The target was a DUF469 domain-containing protein from Piscirickettsiaceae: MSIEQTTQRNRRLRKKLFVGEFTVHVFEVTLQLKEMSLESFEQFVDEFIDVIEENHLILGGSGDGTRQFRGIVASEKRYASATEEDRKTIEAWLKKQPQCDEATVGELVDMNDVF

The starting binder was a nanobody, numbered here sequentially along its chain: EVQLVESGGGLVQAGDSLRLSCTASGRTSSIFVVAWFRQAPGKEREFVSVIWKPIGFTDYADSVRGRFSISADSAKNTVYLQMNSLKPEDTAVYYCAVILGLHSVMWDREDEYDHWGQGTQVTVSS

Modelled complex:
Amino acid sequence: MSIEQTTQRNRRLRKKLFVGEFTVHVFEVTLQLKEMSLESFEQFVDEFIDVIEENHLILGGSGDGTRQFRGIVASEKRYASATEEDRKTIEAWLKKQPQCDEATVGELVDMNDVF
Amino acid sequence: EVQLVESGGGLVQAGDSLRLSCTASGRTSSIFVVAWFRQAPGKEREFVSVIWKPIGFTDYADSVRGRFSISADSAKNTVYLQMNSLKPEDTAVYYCAVILGLHSVMWDREDEYDHWGQGTQVTVSS
């Protein structure tokens, strides 16, 4: 079995498992928001999602009502990682928002390590 | 155009395990989020677990974290919810639901979901 054949077989497995050259990095976001109505919370989340998607990222997350939000940010492209520049851009935007009492933007982590 | 069918519910004793299945049919290639919700008698429907398929990310409500596990078998268009160490409080109708398209989501919100299954009853006796 040639090195090229072994590398090709192992590449498919690496792609399936999101490891090696297919490693994907993501970052967490945790927000403490000022008390607001459900409508205002939904508007804020919509604005946040707009910024996320303008930067070619996607956001999946949940809130505990109208004051807390927890999420994961990833590249919109499969097999692409969020970058340090993405982290800084999103953090900078969040720190300007009057709705945020605290915004914690996590370090880049391997998607497999978030579980 | 997407149909979802849950199965695997039943009557079990506290401490038992069950595995629920959600099988999708129709135009399934655009399914990017699959979640389980549940509704106990007299209560609002609540989020249980999610798989965010583009990156394989999974999450759980705090009440089931460590006991429930969500997984997918893409070849069968099926998502599973493995429920271990079941408690009477887990008694509910369990629904699977899906979000179509690759976009940002609030996966614990019912109004984000495009299609819902009919539900499968899980009853846990003490």
């Amino acid at each position: 079995m040639s090195i090229e054949q072994t590398t090709q077989r192992n590449r498919r497995l690496r792609k399936k498992l999101f490891v090696g050259e297919f490693t994907v990095h993501v970052f967490e976001v945790t927000l403490q928001l000022k008390e607001m109505s459900l409508e205002s919370f939904e508007q804020f989340v919509d604005e946040f999602i707009d910024v996320i998607e303008e930067n070619h990222l996607i956001l999946g997350g949940s809130g505990d009502g109208t004051r807390q939000f927890r999420g994961i940010v990833a590249s919109e492209k499969r097999y692409a990682s969020a970058t340090e520049e993405d982290r800084k851009t999103i953090e900078a935007w969040l720190k300007k928002q009057p709705q945020c009492d605290e915004a914690t933007v996590g370090e880049l982590v391997d998607m497999n390590d978030v579980f | 155009e997407v149909q979802l069918v849950e199965s695997g519910g039943g009557l079990v004793q506290a401490g038992d395990s069950l595995r629920l299945s959600c099988t999708a049919s129709g135009r399934t290639s655009s399914i990017f989020v699959v979640a389980w919700f549940r509704q106990a008698p007299g209560k609002e429907r609540e989020f249980v677990s999610v798989i965010w398929k583009p990156i394989g990310f999974t999450d759980y409500a705090d009440s089931v974290r460590g006991r429930f596990s969500i997984s997918a078998d893409s070849a069968k268009n099926t998502v599973y919810l493995q429920m271990n160490s079941l408690k009477p409080e887990d008694t509910a109708v369990y629904y699977c639901a899906v979000i179509l398209g690759l976009h940002s989501v609030m996966w614990d919100r019912e109004d984000e979901y495009d299609h819902w299954g009919q539900g499968t009853q899980v009853t846990v006796s003490s």

The site centred on the target's strand from I58 to G63. The binder's CDR3 paired with it backbone to backbone and reached a neighbouring helix carrying V45, I49 and E53, while CDR2 covered the target's I72, M111 and F115. Every structure and outcome we'll discuss came from prediction, with nothing measured at the bench.

## Trial 1: positions 102 and 104

We begin in CDR3, with L to Y at position 102 and S to T at position 104. The binder's predicted grip tightened, and this became the template, our running best.

Leucine had touched only the target's I58. Tyrosine also reached E76 and R78 and hydrogen-bonded to the S75 backbone. Threonine kept serine's hydrogen bonds to E53 and the L59 backbone, though a backbone bond to E53 went. The tyrosine's reach plausibly helped, but the swaps came together.

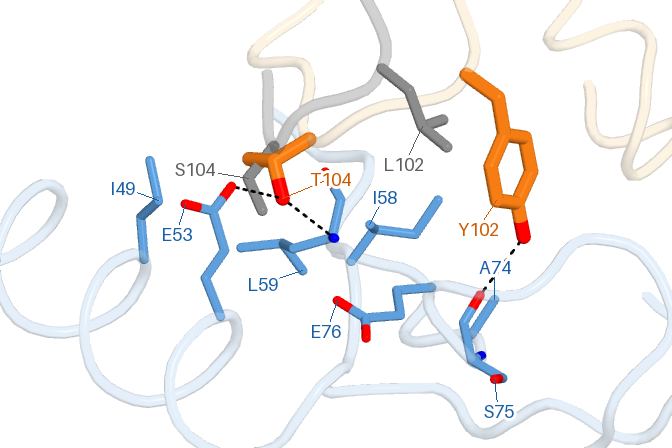
L to Y at 102 and S to T at 104 near target I58, S75 and E53, with old side chains gray, new ones orange and target residues blue. In every panel, a dashed line is a polar contact in that particular model; the description keeps to bonds found in a majority of the models.

## Trial 2: positions 57 and 108

After F to L at position 57 and D to T at position 108, predicted affinity was reduced.

In CDR2, leucine kept the target's I72 and added G71, but lost V114 and F115. In CDR3, threonine gave up aspartate's hydrogen bonds to the G63 and D64 backbone. Either loss could have outweighed removing a negative charge near D64.

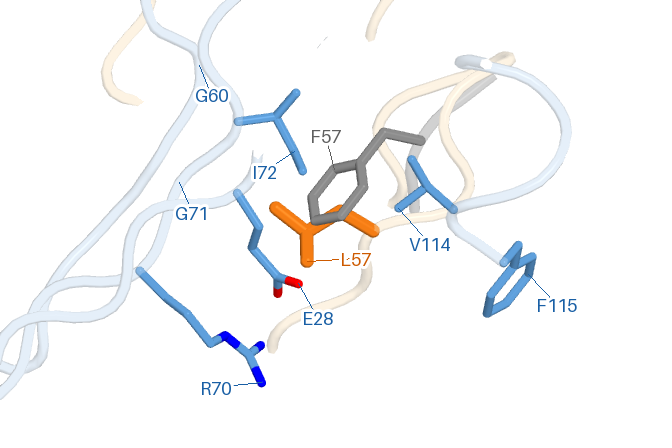
F to L at 57, with target I72, V114 and F115.

## Trial 3: position 105

As a result of V to K at position 105, much of the computed affinity was lost.

This CDR3 residue still paired with the target's L59 and G61 backbone, and the binder's M106 slipped off I49. That hardly explains so large a drop. Perhaps valine's preference for strand geometry mattered.

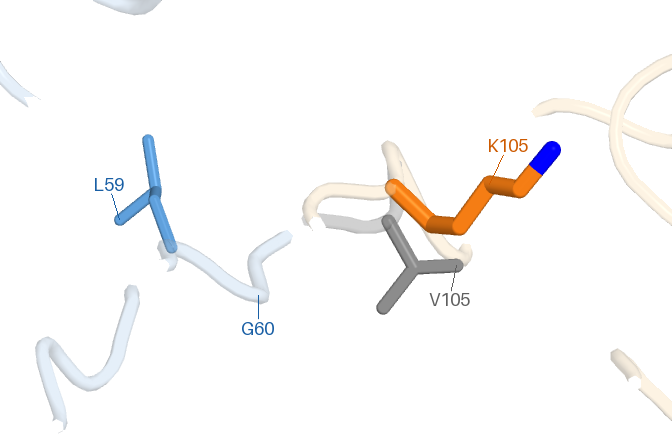
V to K at 105, with target L59 and G60.

## Trial 4: positions 102 and 104

The modelled verdict on Y to F at position 102 and T to E at position 104 was sharply reduced binding.

No reliable pose emerged, so we have only chemistry to go on. Phenylalanine lacked tyrosine's hydroxyl, and glutamate would have brought a negative charge toward the target's E53.

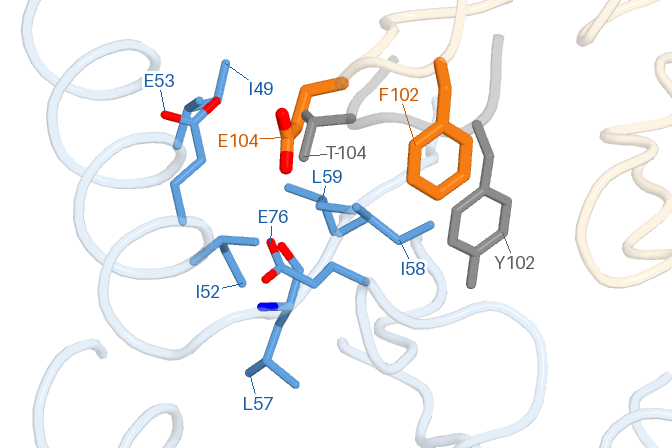
Y to F at 102 and T to E at 104, with target E53, I58 and E76.

## Trial 5: positions 55 and 104

Next came I to V at position 55 and T to Q at position 104. The predicted grip loosened.

Valine, in CDR2, kept the target's M111 and added V26 and I72. Glutamine bonded to the L57 and L59 backbone but lost the hydrogen bond to E53. A short hydroxyl side chain may have fitted better there.

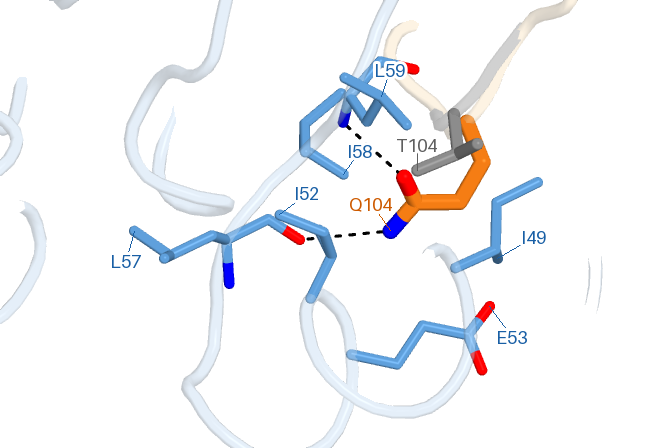
T to Q at 104, with target E53, L57 and L59.

## Trial 6: positions 102 and 109

With Y to K at position 102 and R to W at position 109, expected affinity was essentially unchanged, so the template stayed.

Lysine held none of tyrosine's contacts, and the binder's T104 lost its bond to the target's E53. But tryptophan settled against F41 and V45, on a helix that arginine had only grazed. That hydrophobic contact may have offset the losses.

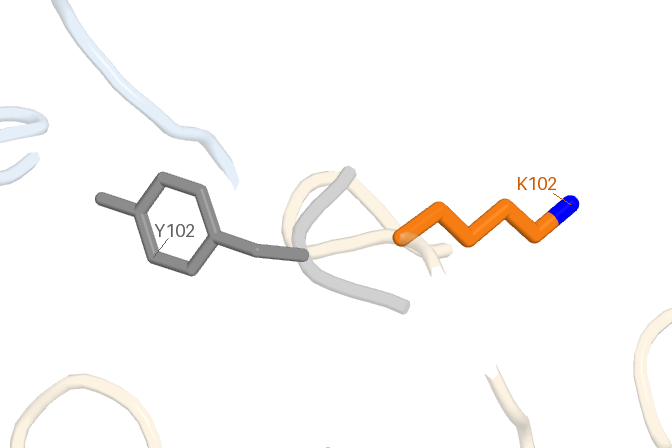
Y to K at 102, with the old binder laid onto the new pose and no target residue close enough to draw.

## Trial 7: positions 55 and 103

Following I to V at position 55 and H to M at position 103, some predicted affinity was lost.

Valine touched the target's V114 as well as M111, while methionine, like histidine, only skimmed the strand. The binder's M106 left I49, but the contacts offer no clear explanation.

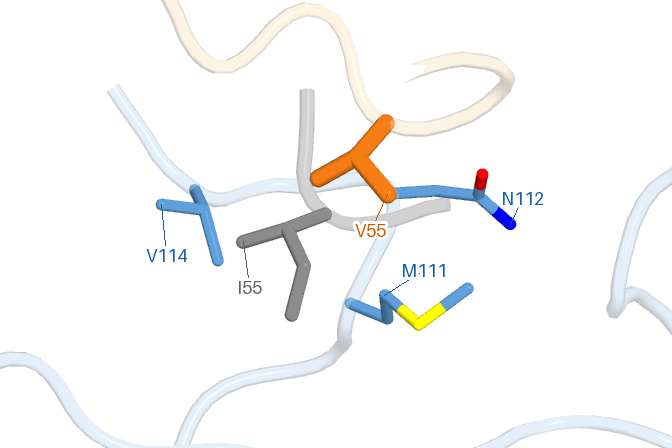
I to V at 55, with target M111, N112 and V114 and the old binder laid onto the new pose.

## Trial 8: positions 57 and 59

For F to I at position 57 and D to I at position 59, the computed verdict was weaker binding.

Isoleucine at 57 reached the same target residues as phenylalanine. Isoleucine at 59, also in CDR2, could not replace aspartate's salt bridge to the target's R70, the more visible cost.

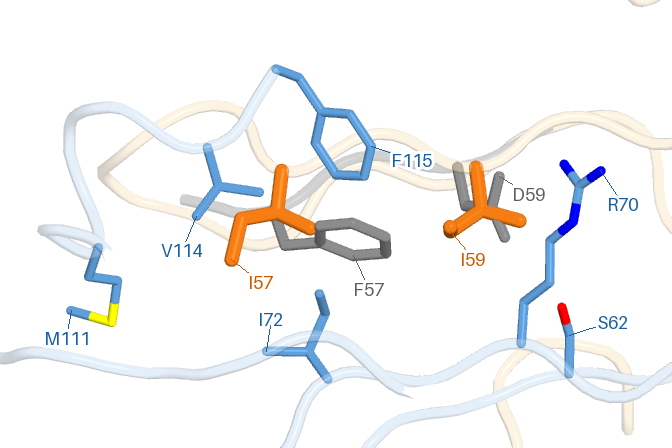
F to I at 57 and D to I at 59, with target R70, I72 and F115.

## Trial 9: position 54

The binder was then altered by P to D at position 54. Its predicted grip tightened, making this the new template.

Proline, in CDR2, had only brushed the target's F18 and M111. Aspartate formed a salt bridge with R78, and the binder's R109 formed another with E42. Those charge pairs apparently outweighed some lost packing elsewhere.

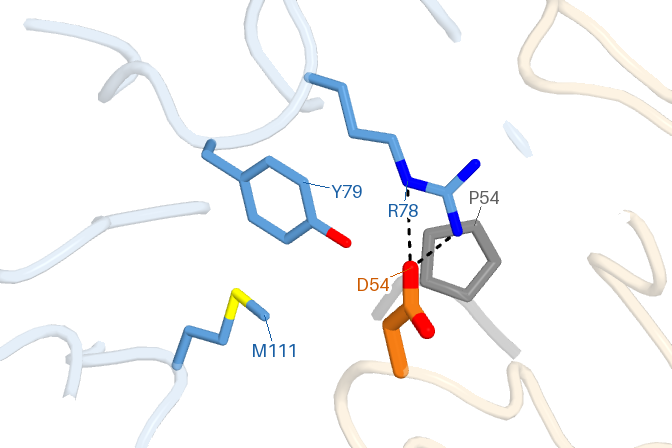
P to D at 54, with target R78, Y79 and M111.

## Trial 10: position 59

Modelled affinity after D to E at position 59 was reduced.

Glutamate kept the salt bridge to the target's R70 but lost the packing against it and the hydrogen bond to S62. The binder's R109 also parted from E42. With the charge unchanged, length seemed to matter.

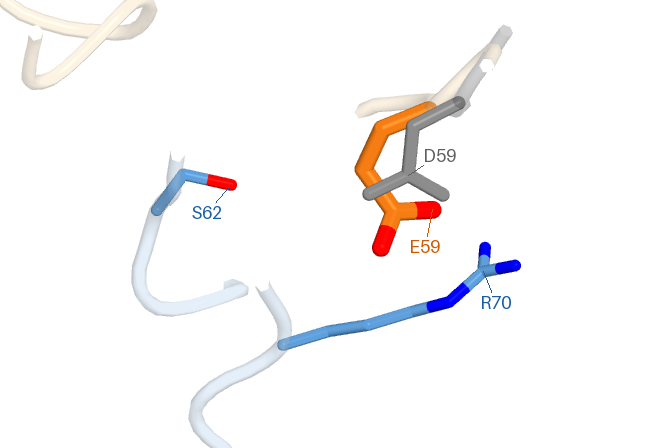
D to E at 59, with target S62 and R70.

## Trial 11: positions 102 and 107

Y to D at position 102 and W to S at position 107 cost a great deal of predicted affinity.

The binder could not be placed with confidence. Tryptophan had covered the target's G60, G61, S62 and I72. Glycines leave a flat surface that suits a broad ring, and removing both aromatics probably stripped too much packing from CDR3.

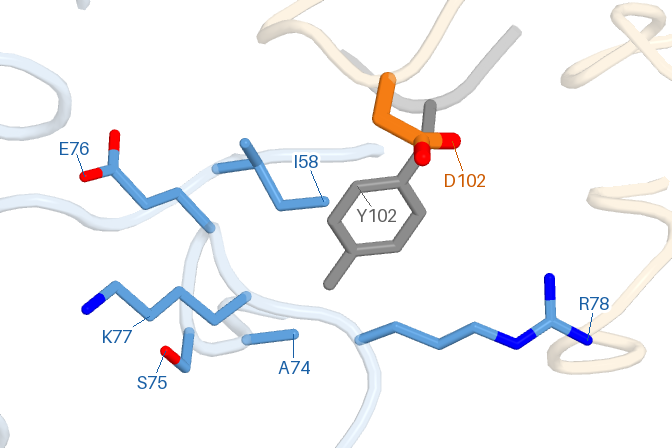
Y to D at 102, with target I58, E76 and R78.

## Trial 12: positions 104 and 107

The verdict on T to G at position 104 and W to Y at position 107 was far weaker predicted binding.

Glycine surrendered threonine's hydrogen bonds and its contact with the target's I49, and may have made the loop floppier. Tyrosine still covered the strand but no longer reached I72.

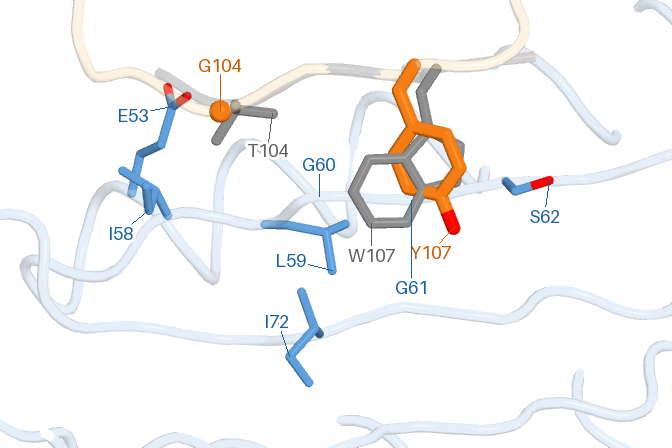
T to G at 104 and W to Y at 107, with target E53, G61 and I72.

## Trial 13: positions 59 and 102

With D to F at position 59 and Y to N at position 102, the computed grip loosened greatly.

The pose shifted. Phenylalanine traded the target's S62 and R70 for F115, and asparagine only grazed I58. Both CDRs had apparently lost a foothold.

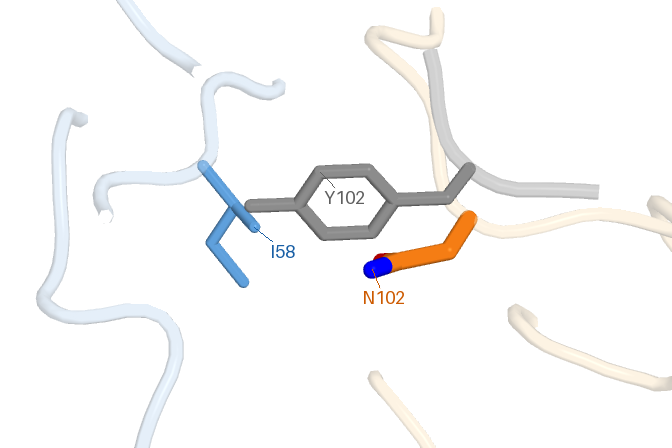
Y to N at 102, with target I58 and the old binder laid onto the new pose.

## Trial 14: positions 30 and 57

After S to D at position 30 and F to Y at position 57, predicted affinity improved, and the template took both swaps.

Position 30, in CDR1, made no lasting contact either way. Phenylalanine had by now touched only the target's I72, whereas tyrosine added E28 and F115. The salt bridge to R70 passed from the binder's D59 to its framework D62. Tyrosine looked the likelier contributor, though it was never tried alone.

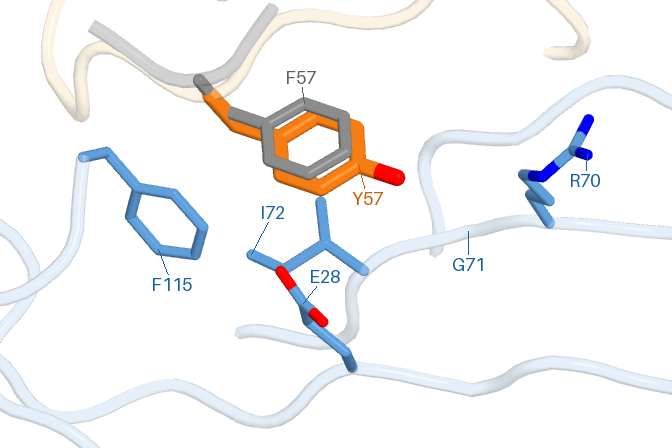
F to Y at 57, with target E28, I72 and F115.

## Trial 15: positions 102 and 109

As a result of Y to S at position 102 and R to L at position 109, expected affinity fell steeply.

Serine was too short to reach the target's S75 to R78. Leucine lost the salt bridge to E42 and, unlike the earlier tryptophan, found no packing to compensate.

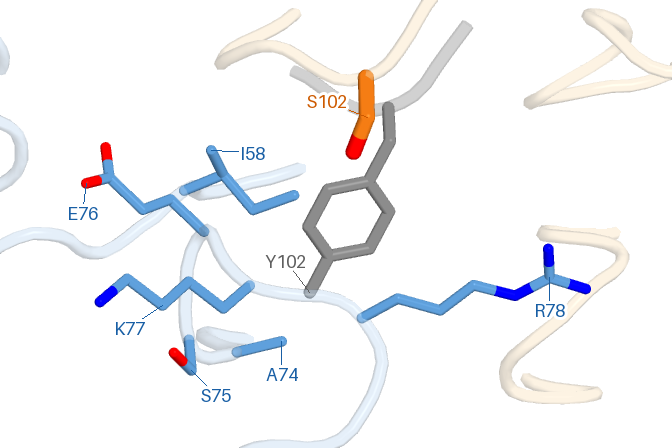
Y to S at 102, with target I58, S75 and R78.

## What the target wants

The best design came from trial 14, carrying D30, D54, Y57, Y102 and T104. It had a confidently modelled interface and was predicted to bind far better than the start: EVQLVESGGGLVQAGDSLRLSCTASGRTSDIFVVAWFRQAPGKEREFVSVIWKDIGYTDYADSVRGRFSISADSAKNTVYLQMNSLKPEDTAVYYCAVILGYHTVMWDREDEYDHWGQGTQVTVSS

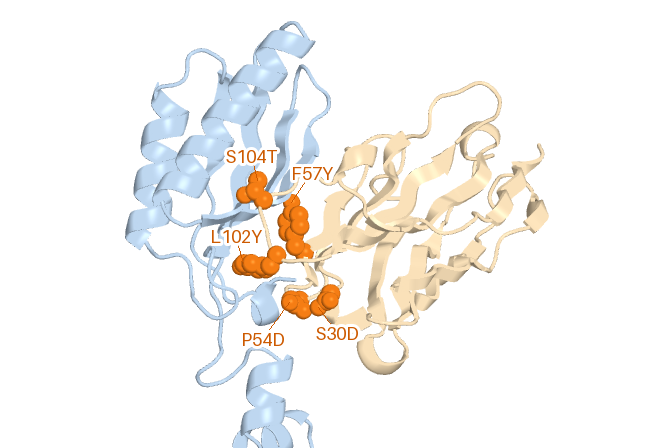
The final complex, with the target pale blue, the binder pale orange and the side chains that differ from the start as orange spheres.

So what did the predictions favor? In CDR3, they favored a backbone paired with the target's L59 and G61, with valine at 105 and tryptophan at 107 over the glycines. Beside these sat a short hydroxyl side chain at 104 for E53 and tyrosine at 102 against I58 and the E76 loop. That tyrosine was replaced without cost only when tryptophan arrived at 109.

In CDR2, they favored aspartate at 54 for the target's R78, aspartate at 59 for S62 and R70, and tyrosine at 57 over I72 and F115.

The clearest things to avoid were lysine at 105 and glutamate at 59, each tried alone. Shrinking the aromatics at 57, 102 or 107, shortening I55, or removing the hydroxyl at 104 also tended to lower predicted binding, though that evidence came from paired swaps.